# Mutations in a nanobody against a DUF4352 domain-containing protein

The target was a DUF4352 domain-containing protein from Actinomycetota.

Target sequence: MAKVQAAILSDVAYIRDGLVYLLAGGINRVTTELPGTLNVALTVMVELEAIEFGQTHQITVKIVHADSATRVGEASGQFHSGDTSKLGPGEPMLLPLVVPLKGINLPMYGPYDIHVSVNGEPQQLLTFRALAPRR

Starting nanobody, numbered sequentially rather than by an antibody scheme: EVQLVESGGGQVETGGSLRLSCQASGSTSNGYTMAWFRQRPGKEREFVATISSDGNFITYGSSVKGRFTISRDNAKSTVYLQMNSLKPEDTAVYYCYAERGITESWGQGTQVTVSS

The two are predicted to dock like this:
Amino acid sequence: MAKVQAAILSDVAYIRDGLVYLLAGGINRVTTELPGTLNVALTVMVELEAIEFGQTHQITVKIVHADSATRVGEASGQFHSGDTSKLGPGEPMLLPLVVPLKGINLPMYGPYDIHVSVNGEPQQLLTFRALAPRR
Amino acid sequence: EVQLVESGGGQVETGGSLRLSCQASGSTSNGYTMAWFRQRPGKEREFVATISSDGNFITYGSSVKGRFTISRDNAKSTVYLQMNSLKPEDTAVYYCYAERGITESWGQGTQVTVSS
């Protein structure tokens, strides 16, 4: 069924002609004073099999401070395959999605988990750390 | 560069509805991801909803999912935010946002006030 093939945090991400363009990909640290703010783009690459075309799919992104289990943010969305007319018979589609994770309050330093689920199925875990500025 | 003008803000009672509009002008709105953000009193600006340029990917922040609906009409270069079941915590300045590549534009904002 729908499967996440890759997920990455970046400063900027956008999609053009079915391809992802990223700036500063691979973020796993945020240096900030508290209270801090997460302002990133999450890119998720989803593979859809041909039987899944034409369906509405759901994506959920939950952000949790790992040590305290405090949920600090959540985004959810729906997506469709779009135009499949250029695919060969039985050919799967690799569909890039960009989820803006902007304005998310970071109340504590330390590790945060980003849980990505598609159609209710957990698919990816990303992590980042909020760190104090060095003096 | 695209220019964004929001409209449709105002005051409404709890449980009420409002529809925000954002008119894009200047260069074409084609190819832009459009979004709504809001800034509640004393808070940072936060994500509300996005819609991809082709309309095939729509996202919502959890606080508005099921109550708010984003849509776009590319022929009119307009994006909408239908806000239903409004709550006092939805009181904020709502900003339209457009992004294509590294280019981004923000509207001036429109105030939404939800009274008890």

All structures and effects on binding were predicted computationally, not measured.

## N56D + I58L

In the binder's CDR2, N56 and I58 formed backbone hydrogen bonds with target H80 and Q78, respectively. The double variant was expected to be a weaker binder than the starting design, which remained the baseline. It could not be placed reliably on the target, so its contacts offered no explanation.

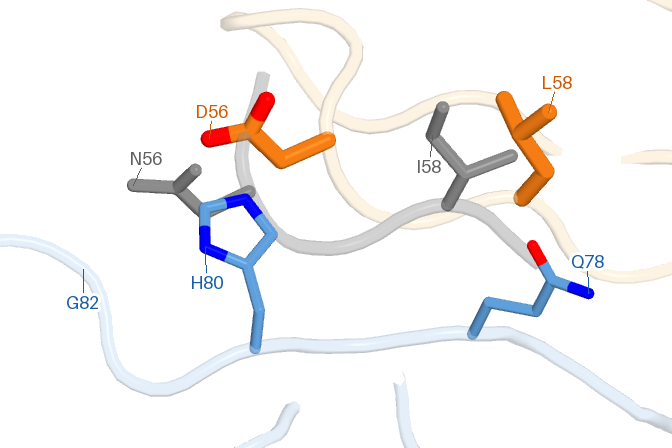
N56D + I58L, with old side chains in gray, new ones in orange and target Q78, H80 and G82 in blue. These views use one predicted model apiece and draw its polar contacts as dashes; a bond that most other predictions lack is treated as absent in the text.

## E99D + G101D

In CDR3, E99 grazed target A13 and Y14, while G101 made only marginal contact with target V12 and Y14. Two aspartates gave a predicted stronger binder, which became the baseline. Both packed against target Y14, and D101 formed a salt bridge with target R16. Charge pairing plausibly helped, although this comparison did not separate the mutations.

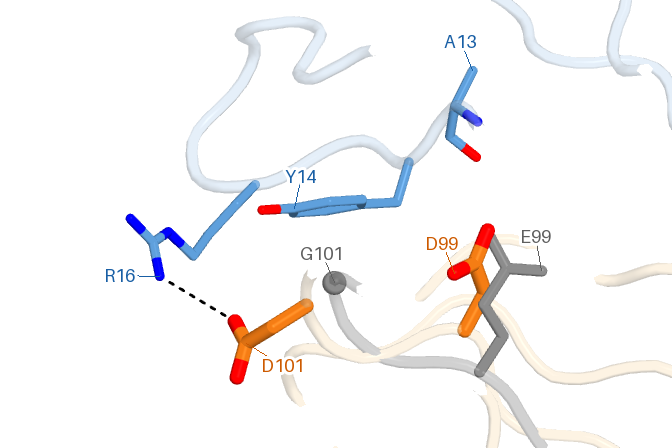
E99D + G101D beside target A13, Y14 and R16.

## T50F + F57L

In CDR2, T50 rested on target P100, and F57 lay in a hydrophobic patch of target I59, F79, L97, V98 and V99. Predicted binding was essentially unchanged, and the pair was not adopted. F50 still met target P100, whereas L57 reached only target F79 and L97. Either both mutations were tolerated or their effects cancelled.

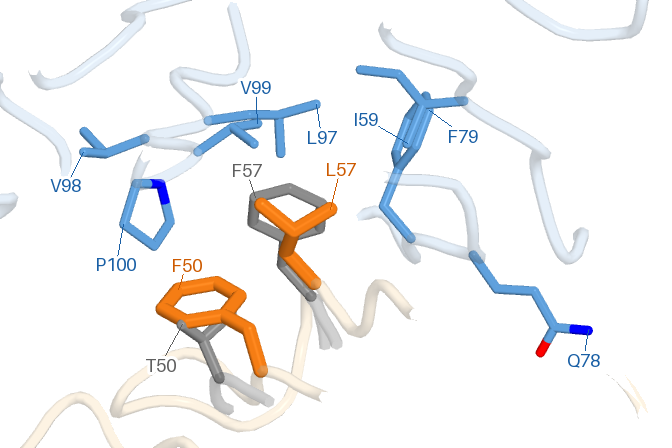
T50F + F57L with target I59, F79 and L97 through P100.

## D101G

This reversion removed the CDR3 side chain that contacted target Y14 and R16. The variant was expected to be a weaker binder, so D101 stayed. Glycine only brushed target V12 and Y14, suggesting that the aspartate contributed in its own right through charge, packing or both.

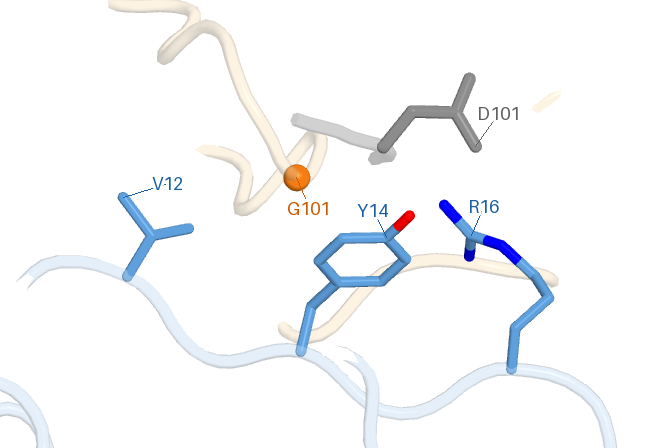
D101G near target V12, Y14 and R16.

## D99A + D101G

Both CDR3 aspartates lay against target Y14, with D101 also paired to target R16. Replacing them produced what was expected to be a much weaker binder, with no dependable modelled placement, and the baseline was kept. The loss exceeded that of D101G alone, implying that D99 also mattered, perhaps by supporting the loop's shape.

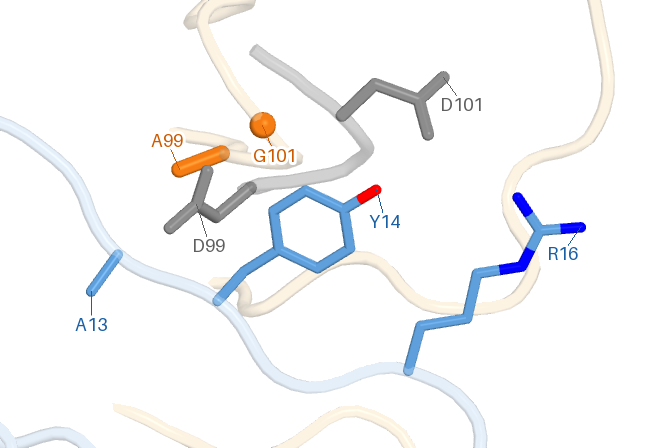
D99A + D101G with target A13, Y14 and R16.

## G31D + T59V

G31 in CDR1 scarcely reached target I15, and T59 in CDR2 sat against target G77. This variant was expected to be a stronger binder, and both mutations were carried forward. D31 formed a salt bridge with target R16, despite lying near the like-charged target D17. V59 covered target A75, S76 and G77, while binder F57 lost contact with target I59. The new charge pair, broader packing along the strand, or both could have supplied the gain.

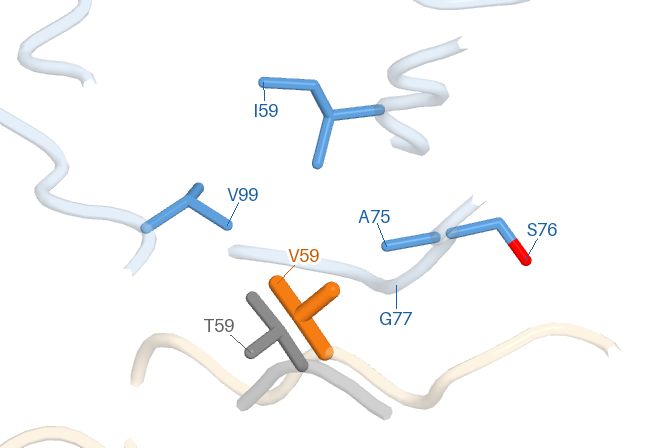
T59V alongside target A75, S76, G77 and V99.

## R100I

R100 in CDR3 made a backbone hydrogen bond to target R16. With isoleucine, the nanobody was expected to bind about as well as the baseline, which was retained. I100 had no persistent target contact, but binder D99 and I102 gained packing against target Y14, and binder D31 hydrogen-bonded to the backbone of target D17. These adjustments may have offset the lost bond.

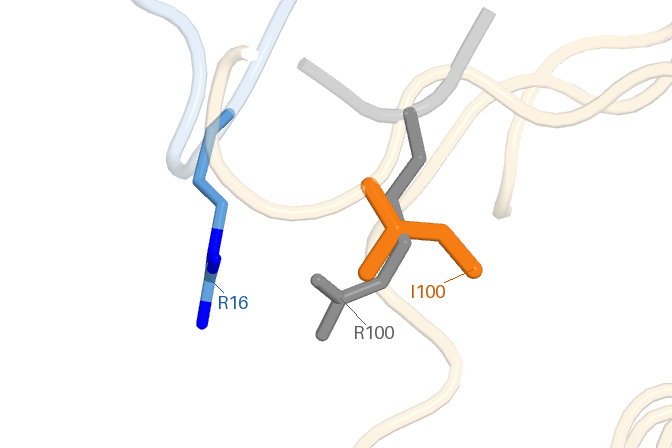
R100I next to target R16.

## D99V + E104Q

In the baseline CDR3, D99 lightly touched target V12, A13 and Y14, and E104 formed a salt bridge with target K102. A much weaker binder was predicted, and the pair was discarded. V99 packed against target V12 and Y14, while Q104 met target V12 and hydrogen-bonded to target K102. Added packing apparently could not replace two negative charges, though the share of each mutation was unresolved.

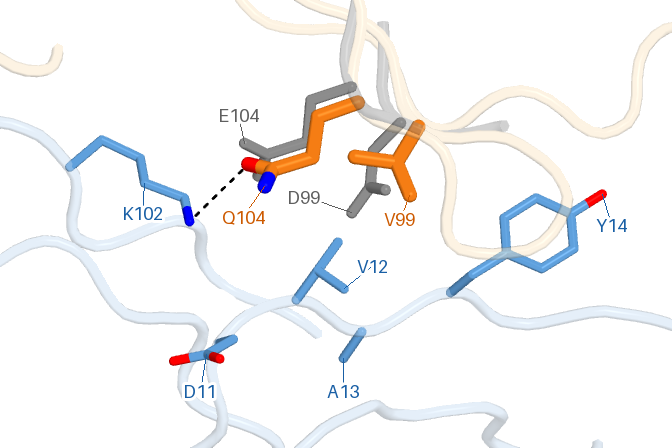
D99V + E104Q with target V12, Y14 and K102.

## I58S + V59Q

The backbone of binder I58 paired with target Q78, and its neighbor V59 covered target A75 through G77. The variant was expected to be a far weaker binder and was not kept. No reliable complex emerged. Losing two hydrophobic, β-branched residues may have destabilized the CDR2 strand that ran alongside the target.

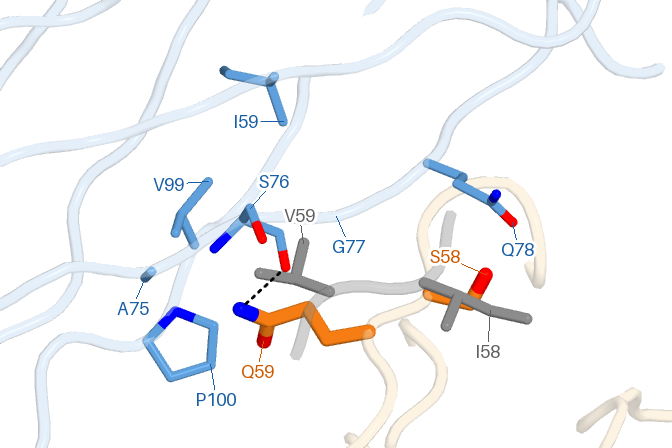
I58S + V59Q beside target A75 through Q78, V99 and P100.

## D101N

Binder D101 packed against target Y14 in this baseline, without its earlier salt bridge. Exchanging the acid for an amide gave a predicted weaker binder, so aspartate was retained. N101 kept the packing and added hydrogen bonds to target Y14 and R16, so the contacts did not explain the decline. Longer-range attraction to target R16 may have favored a negative charge.

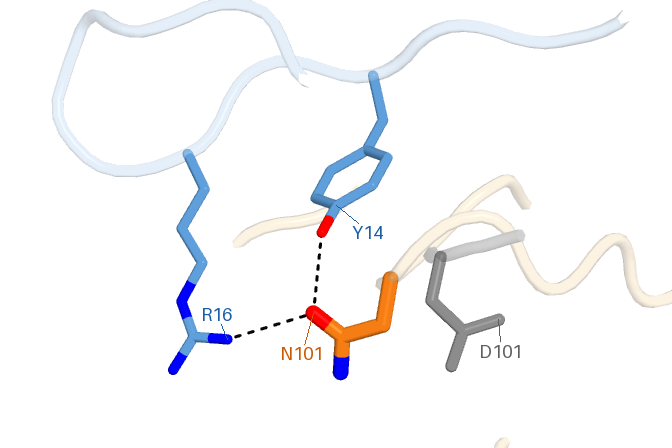
D101N with target Y14 and R16.

## F57W + D101F

Binder F57 contacted target F79, L97, V98 and V99, and binder D101 rested on target Y14. With larger aromatics at both sites, the variant was expected to be a weaker binder and was set aside. W57 no longer reached target V99, while F101 met target Y14 and Y21. A poorer fit for tryptophan or the lost charge could have been responsible.

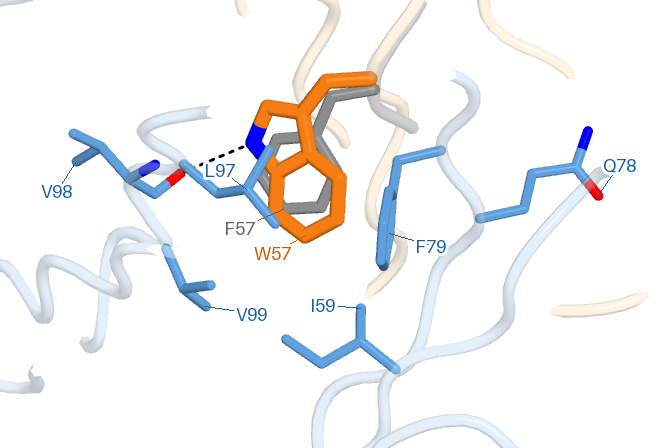
F57W among target F79, L97, V98 and V99.

## D31Y + N56L

Binder D31 formed a salt bridge with target R16, while binder N56 packed against target H80 and bonded to its backbone. The prediction was for a weaker binder, leaving the baseline in place. Y31 found no stable partner, whereas L56 preserved both interactions with target H80. This pointed tentatively to position 31, although binder D101 took over the pairing with target R16 and neither mutation was tested alone.

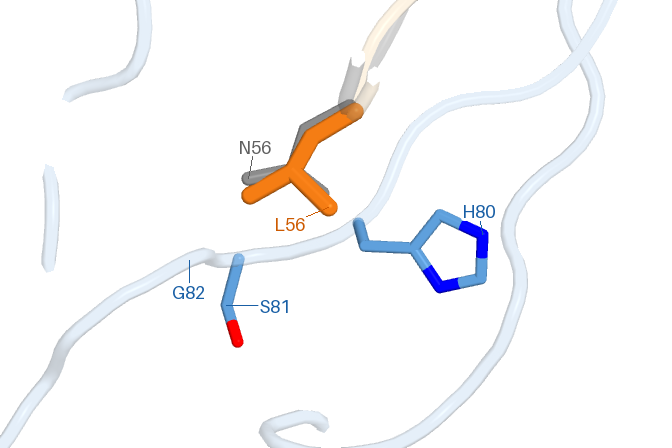
N56L near target H80, S81 and G82.

## N56H

In CDR2, N56 contacted only target H80. The histidine variant was expected to be a stronger binder and became the baseline. H56 kept the backbone bond and packing there and also reached target G82 and L95. Its flat, polar ring probably filled this site more fully than asparagine or leucine had.

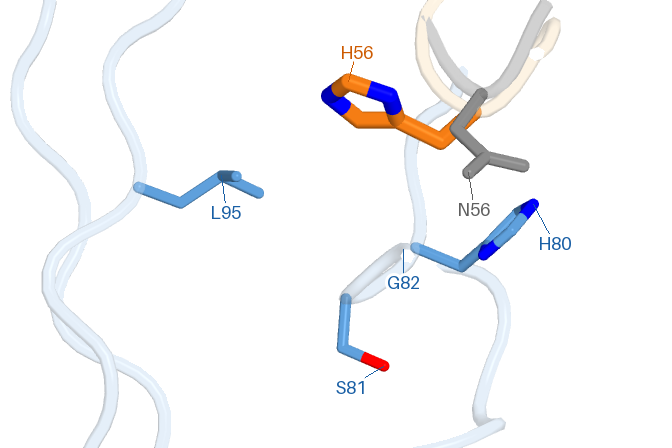
N56H with target H80, S81, G82 and L95.

## T50F

Binder T50, which lay against target P100, was here mutated alone. The result was expected to be a weaker binder, and threonine stayed. F50 still touched target P100, but the binder's framework residue F47 lost its packing on that proline, suggesting crowding. The neutral result of T50F + F57L might have reflected room freed by the smaller leucine, or the different baseline.

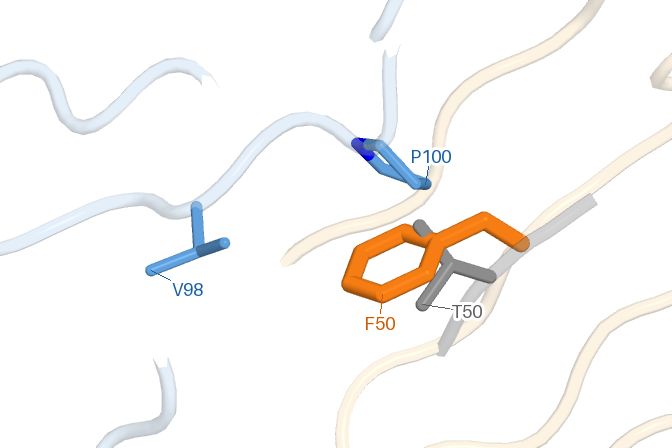
T50F beside target V98 and P100.

## V59T

This reversion replaced a methyl group with a hydroxyl where binder V59 met target A75 and S76. A weaker binder was predicted, so valine was kept. T59 touched only target G77. Because the two side chains have similar shapes, the comparison suggested a preference for nonpolar packing and supported a role for T59V in the earlier gain.

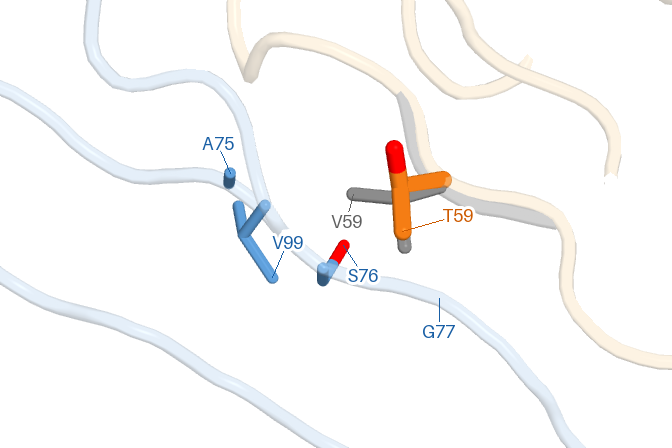
V59T with target A75, S76, G77 and V99.

## I58Q

Binder I58 engaged target Q78 through the backbone alone. Glutamine was expected to make the nanobody a weaker binder and was not adopted. The backbone bond survived, so direct contacts did not account for the loss. Isoleucine may have stabilized the strand, consistent with the unfavorable pairs containing I58L and I58S.

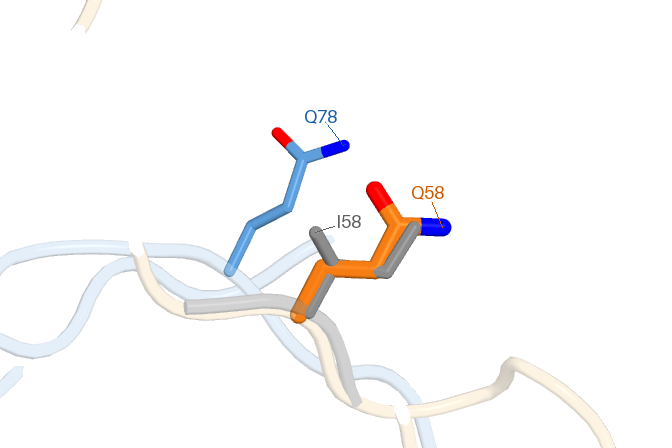
I58Q opposite target Q78.

## G31D + N56H + T59V + E99D + G101D

The best design carried these five mutations. It had a confidently modelled interface and was expected to be a much stronger binder than the starting nanobody.

Final sequence: EVQLVESGGGQVETGGSLRLSCQASGSTSNDYTMAWFRQRPGKEREFVATISSDGHFIVYGSSVKGRFTISRDNAKSTVYLQMNSLKPEDTAVYYCYADRDITESWGQGTQVTVSS

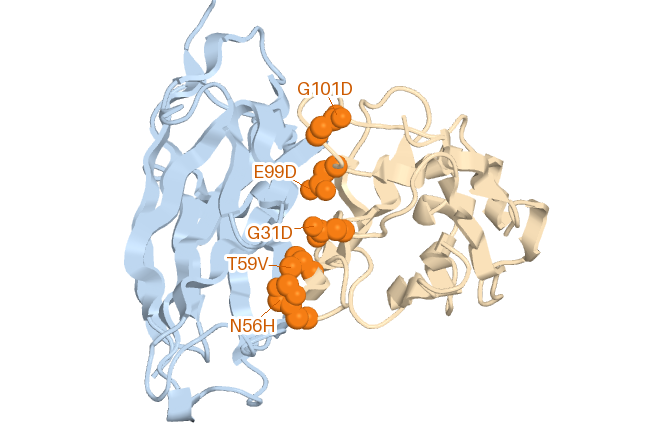
The final complex, with the target in pale blue, the binder in pale orange and the mutated side chains as orange spheres.

The predictions favored a binder whose residues 56, 58, 60 and 62 paired through the backbone with target H80, Q78, S76 and E74. Along this stretch, they preferred histidine at 56 and hydrophobic, β-branched residues at 58 and 59, with F57 on the hydrophobic patch around target F79 and L97. Binder F37 and F47, which were never varied, joined a small residue at 50 against target P100.

Near target Y14 and R16, the predictions favored aspartate at binder positions 99 and 101. Binder D31 and E104 fitted the same preference for acids, but neither was tested alone. The results argued against removing these charges, placing polar residues at 58 or 59, or enlarging position 50 on its own, even when a replacement preserved or added contacts.